# Substitutions in an antibody Fv against a PepSY-like protein

The target was the putative beta-lactamase-inhibitor-like PepSY-like domain-containing protein from Flavobacteriaceae.

Target sequence: MKKVILSTCIALFSLGLVAQTNTTNLPSKAQDFIKQNFASLSVSEVKENSNWKIWEDDKYEVTLSNGIELDFNENGEIIEIDSKNNEAISLSVLPTNISSYLKENYPDAQVIGWEKQKNEQEVELADGTELEFDELGKFRRID

Starting Fv, with residues marked HC (heavy chain) or LC (light chain) and numbered sequentially along each: VH: QVQLVQSGAEVKKPGASVKVSCKAFGYNFLKYRVHWVRQAPGQGLEWVGWINPYTGITNYAQKFQGRVTMTRDTSISTAYMELSRLRSDDTAVYYCARSRSFRRALGIWGQGTMVTVSS VL: DIQMTQSPSSVSASVGDRVTIACRASESISDKLNWYQQRPGKAPQLLIYAADDLKSGVPSRFSGSGSGTDFTLTINSLQPEDFATYYCQQSYTRRYTFGGGTKLEIK

Here is the predicted structure of the unmutated complex.
């Protein structure tokens, strides 16, 4: 369709040019969360959803280099973490009460999803087990 | 444009099977569950089940256990619902719809596929 | 499975009226109650999620309330395009269930 001529103005900086996914559209809270919790990974894609597309609560969808997806609300607060390839999500990036509960009660399980909603939080394990916690991270039930 | 596009109308005889497709556009197919909901003529909405395209895990309404199979082909962002041993009371419009996760509403719906079962 | 009971099954109203539709769950579903509108010949459309949150683009004359087992959809100042069938639906459990529907007809 259309050609993109990328290299010409970069030639003067060709030794220092690094292809990077632009993260400047992310709120500072979202950028800080990624830096704090996923420093060893790079961002491979950032998608900003418009209101008319009706992408529920997630304003920003970020894909990391290992396939983990992060969803942030309009204020840059993390609302969802998903693993696309069943790679474990580190417990250290989850709320403390939830990570403590999982360490004690599911020590061998791989977490593949976490989501925060208005009145609860949800965790998905690789075996399909789904756990509900309250908004403060207190365990409620197995779904 | 985020949308779900379904396969065309089907006419089947009792005892046959039908397989309806639902192709996703404009979003990450692996991130959303795909639900199937049917509506017999003049009747209400009836939830059939969902599939998580990422894990392949399914969950079916009790009424359809043993007769429905939900699958997906992630390479073409398409979900399928197959209903076997069809009866005349399976005549309905079959909708696909997506949700973010297992506790969210059905925010985007396909246009529906009419399945008619008649002898 | 959680049973969802809507009432009334039908209601006749005029443009400008206020209409209230009730939905009751057979057990507590927290705030996991969603409302859909279905116009004749069309797919359903989400109106309200999480009991009282309006989906983007839905007119403010629609509102939802309730928690636990008892929920209400209210339409203030009914418009011609609001004559449709309305469904409640719970998303609290892995197996979603719909209410029986409420047909809103022009008087």
């Amino acid at each position: 369709m259309k050609k993109v001529i990328l290299s010409t103005c970069i030639a003067l900086f060709s030794l220092g040019l690094v292809a990077q996914t632009n993260t400047t559209n992310l709120p500072s809270k979202a950028q800080d969360f990624i830096k704090q919790n996923f420093a060893s990974l790079s961002v491979s894609e950032v998608k900003e959803n418009s209101n008319w597309k009706i992408w529920e609560d997630d304003k920003y969808e970020v894909t990391l280099s290992n396939g983990i997806e992060l969803d942030f609300n309009e204020n840059g607060e993390i609302i969802e973490i998903d693993s696309k390839n069943n790679e474990a999500i580190s417990l250290s990036v989850l709320p403390t009460n939830i990570s403590s509960y999982l360490k004690e009660n599911y020590p061998d399980a791989q977490v593949i999803g976490w989501e925060k909603q208005k009145n609860e939080q949800e965790v998905e394990l690789a075996d399909g087990t789904e756990l509900e916690f309250d908004e403060l991270g207190k365990f409620r039930r197995i779904d | 444009q985020v949308q779900l596009v379904q396969s065309g109308a089907e006419v089947k005889k009792p005892g046959a099977s039908v397989k309806v497709s639902c192709k996703a556009f404009g979003y990450n197919f692996l991130k959303y569950r795909v639900h199937w909901v049917r509506q017999a003529p003049g009747q209400g909405l009836e939830w059939v089940g969902w599939i998580n395209p990422y894990t392949g895990i399914t969950n079916y309404a009790q009424k359809f256990q043993g007769r429905v199979t939900m699958t997906r082909d992630t390479s073409i962002s398409t979900a399928y619902m197959e209903l076997s041993r069809l009866r005349s009371d399976d005549t309905a419009v079959y909708y696909c719809a997506r949700s973010r996760s297992f506790r969210r509403a059905l925010g985007i719906w396909g246009q529906g596929t009419m399945v008619t079962v008649s002898s | 499975d959680i049973q969802m009971t809507q009432s009334p099954s039908s209601v006749s109203a005029s443009v400008g009226d206020r209409v209230t539709i009730a939905c009751r769950a057979s057990e507590s579903i927290s705030d996991k109650l969603n409302w859909y509108q279905q116009r004749p010949g069309k797919a359903p459309q989400l109106l309200i999620y999480a009991a009282d949150d309006l989906k983007s683009g839905v007119p403010s004359r629609f509102s939802g309330s309730g928690s636990g087992t008892d929920f209400t959809l209210t339409i203030n100042s009914l418009q011609p395009e609001d004559f449709a069938t309305y469904y409640c639906q719970q998303s609290y459990t892995r197996r979603y269930t719909f209410g029986g529907g409420t047909k809103l007809e022009i008087k």

All structures and binding outcomes were computed predictions rather than measurements.

## HC R100K and HC F102M

In CDR-H3, HC R100 formed salt bridges with target D58, D71 and E80, while HC F102 lay against target E122 and E130. Placed in the starting baseline, HC R100K and F102M left predicted binding about where it was.

The lysine retained only the E80 bridge, and the methionine met target E130 and D143. The lost bridges were apparently dispensable or offset, and neither substitution was retained.

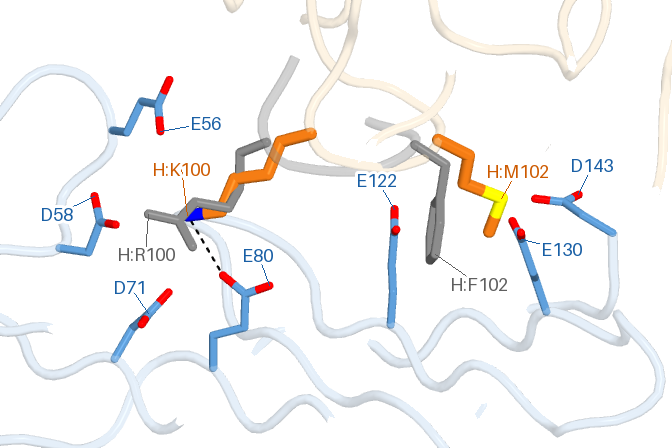
HC R100K and F102M near target D58, E80 and E130, with old side chains gray, new ones orange and target residues blue. Each close-up shows one of several predicted models, with close polar atoms joined by dashes; the text goes by what most predictions agree on, which may be fewer bonds.

## LC Y49R

LC Y49R was evaluated at a framework position that grazed target D57. The variant was predicted to bind about as tightly as the baseline, which stood.

The arginine bridged to D57 and engaged target W55 through packing and a backbone hydrogen bond. Loss of the bridge between LC D53 and target K118 may have cancelled these gains.

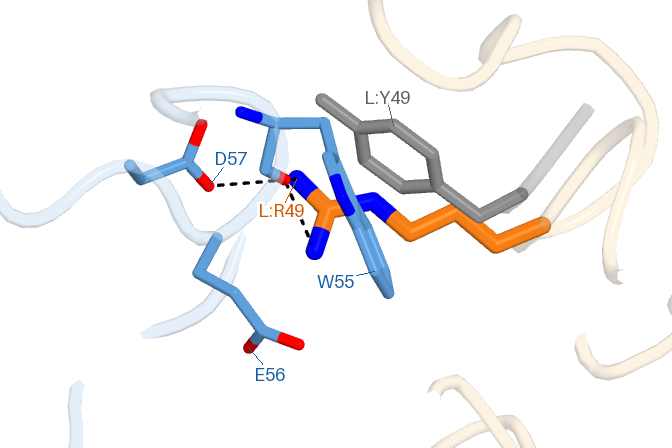
LC Y49R beside target W55, E56 and D57.

## HC S101V and HC F102M

HC S101 only brushed target E115 and Q117, while HC F102 rested on E122 and E130. With HC S101V and F102M included, the variant was predicted to outbind the baseline, and replaced it.

The pose shifted. Valine took over E122 and E130, while methionine lay along target E115–Q117 and E120–E122, its backbone hydrogen-bonding to E115. The pair probably fitted the nonpolar stems of these polar side chains better.

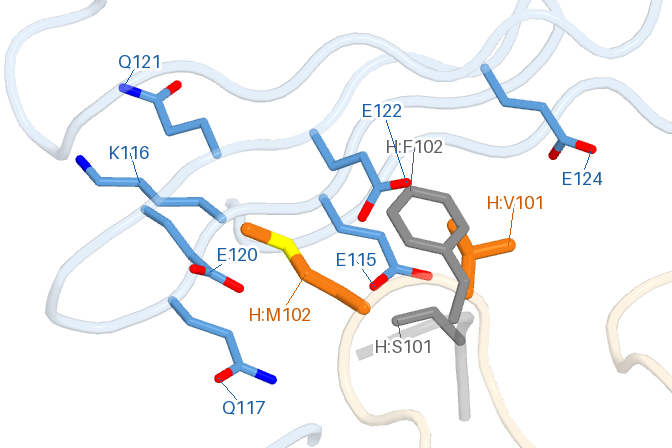
HC S101V and F102M near target E115, Q117 and E122.

## HC M102Q and LC Y92E

HC M102 occupied that new patch, and LC Y92 in CDR-L3 held target R141 through packing and a backbone hydrogen bond. Introducing HC M102Q and LC Y92E shifted predicted binding very unfavorably, and both were discarded.

The complex could not be modelled reliably, so contacts offered no explanation. Either polar replacement may have sacrificed useful packing.

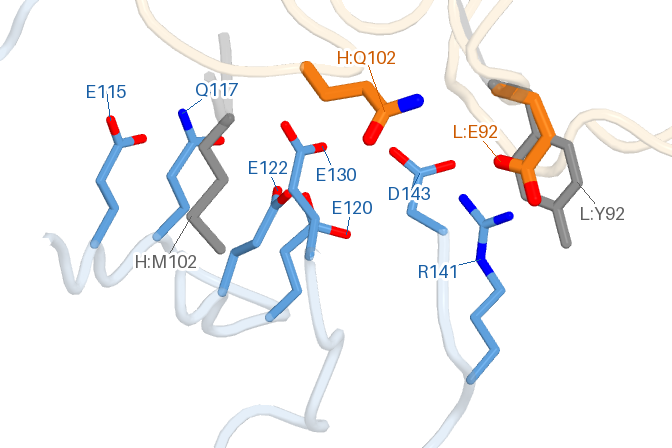
HC M102Q and LC Y92E laid onto the earlier pose, near target E115, E122 and R141.

## HC V101K and LC Y49I

HC V101K and LC Y49I replaced a valine lying on target E122 and E130 and a tyrosine engaging target W55. The result was a looser predicted binder than the baseline and was dropped.

In a shifted pose, the lysine bridged to target D82 and E124, but HC K31 lost its bridges to E69 and D82. The isoleucine found no stable partner. Competition between the lysines, or the loss of W55, may have been responsible.

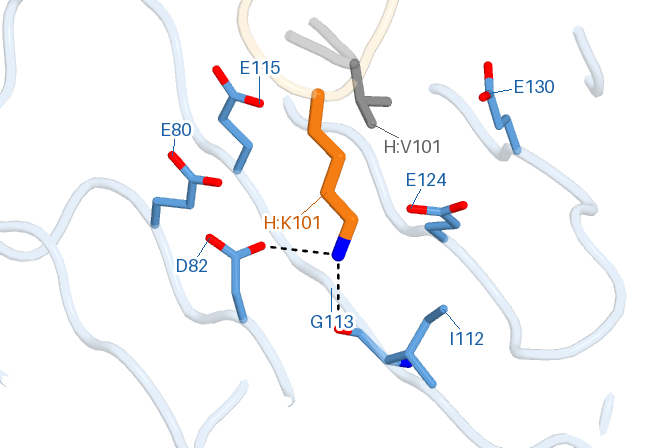
HC V101K near target D82, E124 and E130.

## HC Y54N and HC T55Y

In CDR-H2, HC Y54 lay against target K84 and I112 and hydrogen-bonded to the N86 backbone, while HC T55 skimmed target I112 and A126. With HC Y54N and T55Y, the variant was predicted to underperform the baseline severely and was rejected.

Both new residues bonded to the backbone of target S83, and the new tyrosine reached I112, but HC K31 lost target D82. A ring one position along apparently could not replace the original.

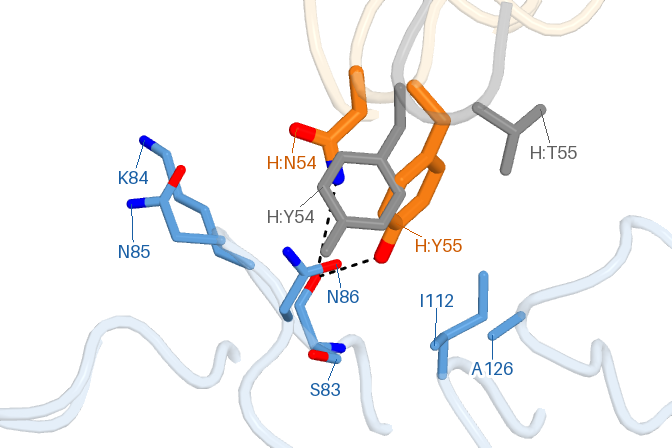
HC Y54N and T55Y near target S83, K84, N86 and I112.

## HC R100N

HC R100 still bridged to target D58, D71 and E80. Placed in the baseline, HC R100N shifted predicted binding unfavorably and was not kept.

The asparagine made only marginal contact with target E115. A short, neutral side chain probably left this acidic cluster without a countercharge.

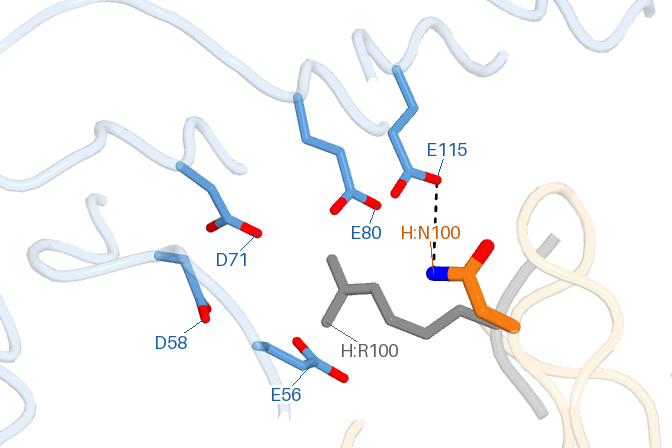
HC R100N near target D58, D71, E80 and E115.

## HC V101S and HC R104S

HC V101 rested on target E122 and E130, and HC R104 bridged to both and to D143, despite lying near target R141. When HC V101S and R104S were evaluated, predicted binding was far looser than in the baseline, which stood.

HC S101 hydrogen-bonded to target Q117, which HC S104 scarcely reached. Removing packing and charge from the same acidic patch likely explained the loss, although their shares were not separable.

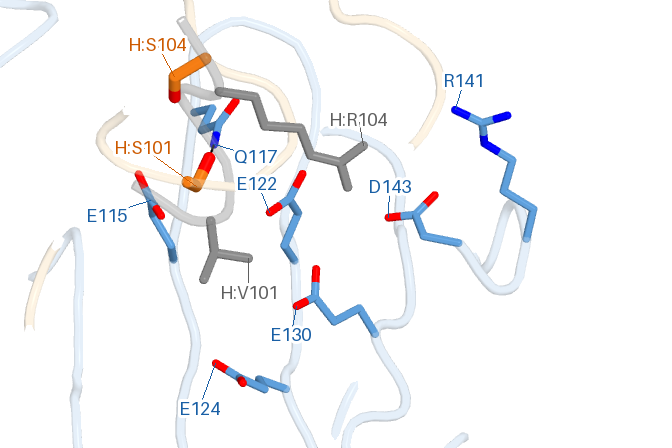
HC V101S and R104S near target Q117, E122, E130 and D143.

## HC R100K

HC R100K, now tested alone, replaced the arginine bridging target D58, D71 and E80. With it included, the variant was expected to outbind the baseline and became the new one.

The lysine lay against target E56 and bridged to E56 and E80. Its more compact charged group may have suited the shifted pose. This variant also differed from the first, neutral one only by valine at HC 101, indirectly supporting that residue's value.

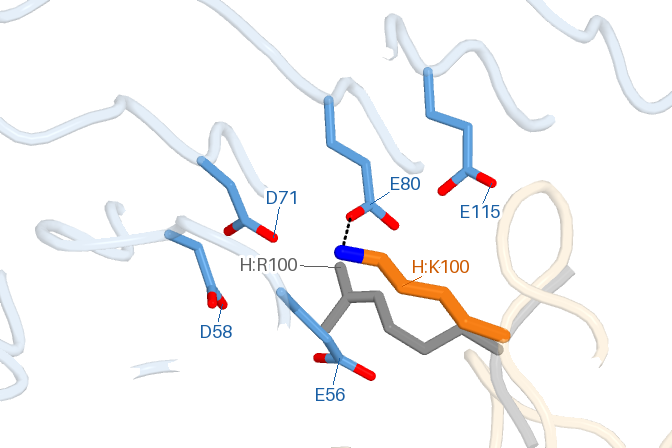
HC R100K near target E56, D58, D71 and E80.

## HC K31L and HC V101N

HC K31 in CDR-H1 bridged to target E69, D71 and D82, and HC V101 now rested on target E124. Adding HC K31L and V101N moved predicted binding sharply downward, and neither was kept.

Leucine still touched E69 and D82, while asparagine hydrogen-bonded to target E115 and HC M102 lost target E122. Covering carboxylates with an uncharged side chain was probably costly, though losing the valine may also have mattered.

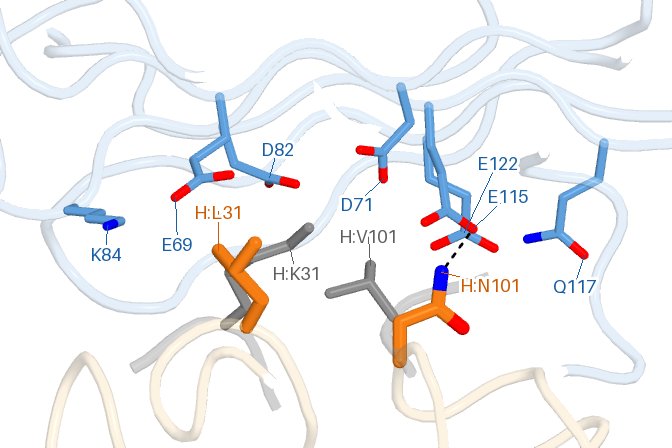
HC K31L and V101N near target E69, D71, D82 and E115.

## LC R94P

LC R94P was evaluated in CDR-L3, where the arginine hydrogen-bonded to the backbones of target G128 and D143. The variant was predicted to bind far more loosely than the baseline and was discarded.

No dependable pose emerged. Proline cannot donate those hydrogen bonds and may also have distorted the loop.

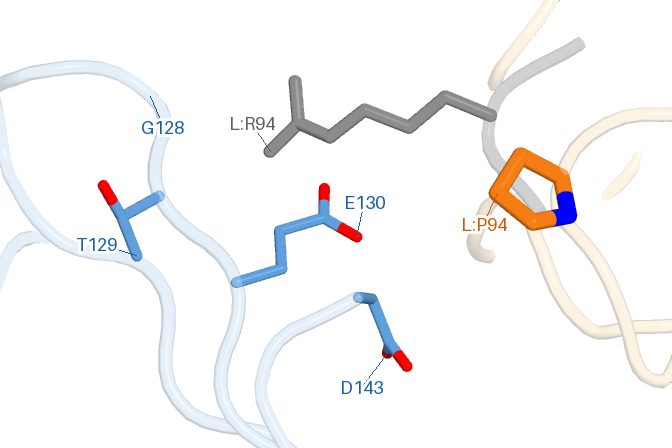
LC R94P near target G128, E130 and D143.

## HC R104K

HC R104 paired with target E130 and D143, close to the like-charged R141. Carrying HC R104K, the variant was predicted to underperform the baseline, so arginine stayed.

Only the D143 bridge survived. Arginine's longer reach and broad guanidinium group probably allowed it to span two carboxylates where lysine served one.

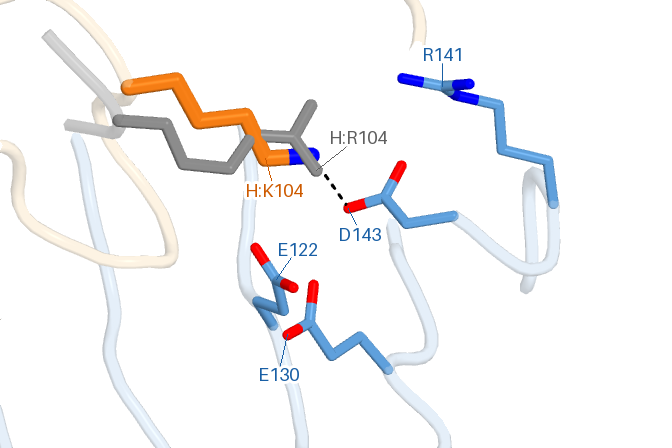
HC R104K near target E130, R141 and D143.

## LC Y49R and LC Y96L

LC Y49 leaned on target W55, whereas LC Y96 in CDR-L3 had no persistent target contact. Together, LC Y49R and Y96L shifted predicted binding favorably, and both entered the baseline.

The contacts did not explain the gain: arginine only grazed target W55 and Q117, leucine found no partner, and LC D31 approached the like-charged target E120. Since LC Y49R alone had been neutral in the starting design, an indirect effect of the leucine or the altered background was plausible.

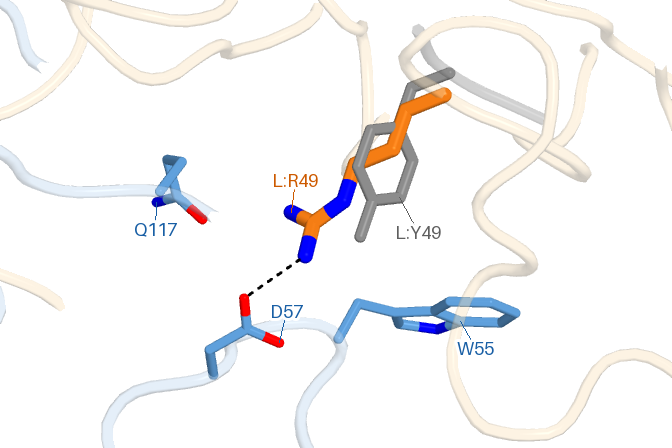
LC Y49R near target W55, D57 and Q117.

## HC I57L and HC R103L

HC I57 in CDR-H2 lightly touched target D127 and G128, while HC R103 lay against target Q117 and hydrogen-bonded to it. Evaluated together, HC I57L and R103L gave about as tight a predicted binder as the baseline and were not adopted.

HC L57 kept the same faint contacts, HC L103 brushed target Q117 and E120, and HC M102 gained target K116. The charge at HC 103 thus seemed dispensable in this pose.

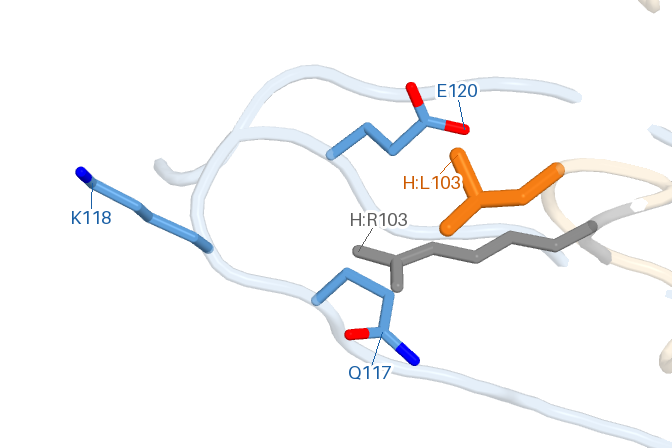
HC R103L near target Q117, K118 and E120.

## HC V101S and HC M102F

HC V101 contacted target E130, and HC M102 stretched across target E115, Q117 and E120–E122. With the reversions HC V101S and M102F, the variant was predicted to underperform the baseline and was set aside.

Serine hardly reached target E124 and E130, while phenylalanine covered E115, E122–E124 and E130, leaving Q117, E120 and Q121. Valine beside a flexible methionine apparently matched this surface better than serine beside a rigid ring.

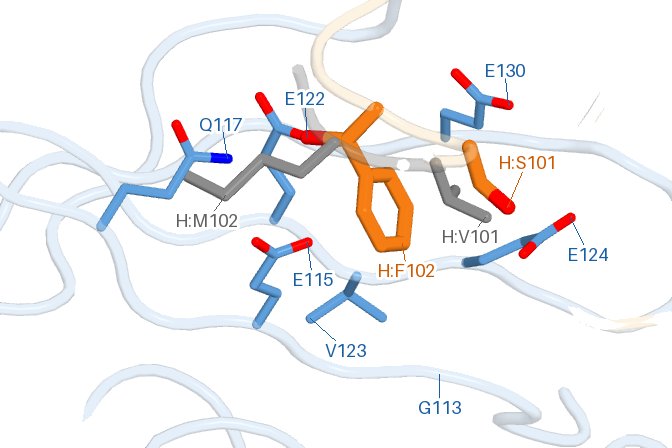
HC V101S and M102F near target E115, E122, E124 and E130.

## The resulting design and the target's preferences

The best design combined HC R100K, S101V and F102M with LC Y49R and Y96L. It had a confidently modelled interface and was predicted to bind far better than the start.

Final sequence: VH: QVQLVQSGAEVKKPGASVKVSCKAFGYNFLKYRVHWVRQAPGQGLEWVGWINPYTGITNYAQKFQGRVTMTRDTSISTAYMELSRLRSDDTAVYYCARSKVMRRALGIWGQGTMVTVSS VL: DIQMTQSPSSVSASVGDRVTIACRASESISDKLNWYQQRPGKAPQLLIRAADDLKSGVPSRFSGSGSGTDFTLTINSLQPEDFATYYCQQSYTRRLTFGGGTKLEIK

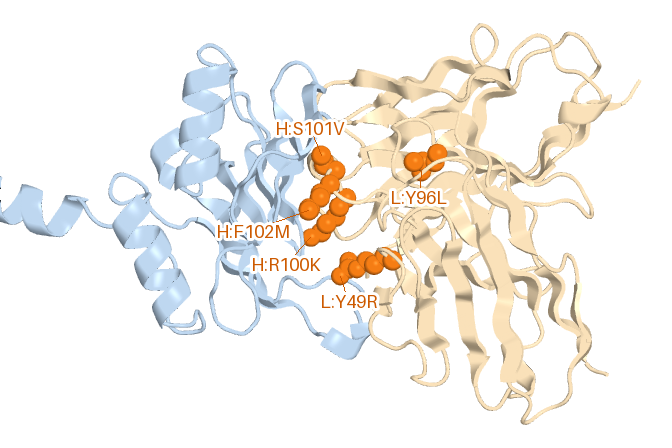
The final complex, with the target pale blue, the binder pale orange and substituted side chains as orange spheres.

The predictions favored well-placed positive charges against the target's acidic strands: lysine at HC 31 for E69 and D71, lysine at HC 100 for E80 and a nearby glutamate, and arginine at HC 104 for E130 and D143. Arginine at LC 94 added hydrogen bonds to the target backbone.

Among these charges, they favored nonpolar packing, with valine at HC 101 and methionine at HC 102. Tyrosines at HC 54, against target K84 and I112, and LC 92, against target R141, also appeared worth preserving, although these, like HC 31, were changed only in pairs. HC 57 and HC 103 tolerated leucine, and the benefit of LC R49 with LC L96 remained unexplained.

The predictions argued against neutralizing the main salt bridges, putting proline at LC 94, or making HC 101 or HC 102 polar. Even on this acidic surface, the variant with an extra lysine at HC 101 fared worse, suggesting that the placement of charge mattered more than its amount.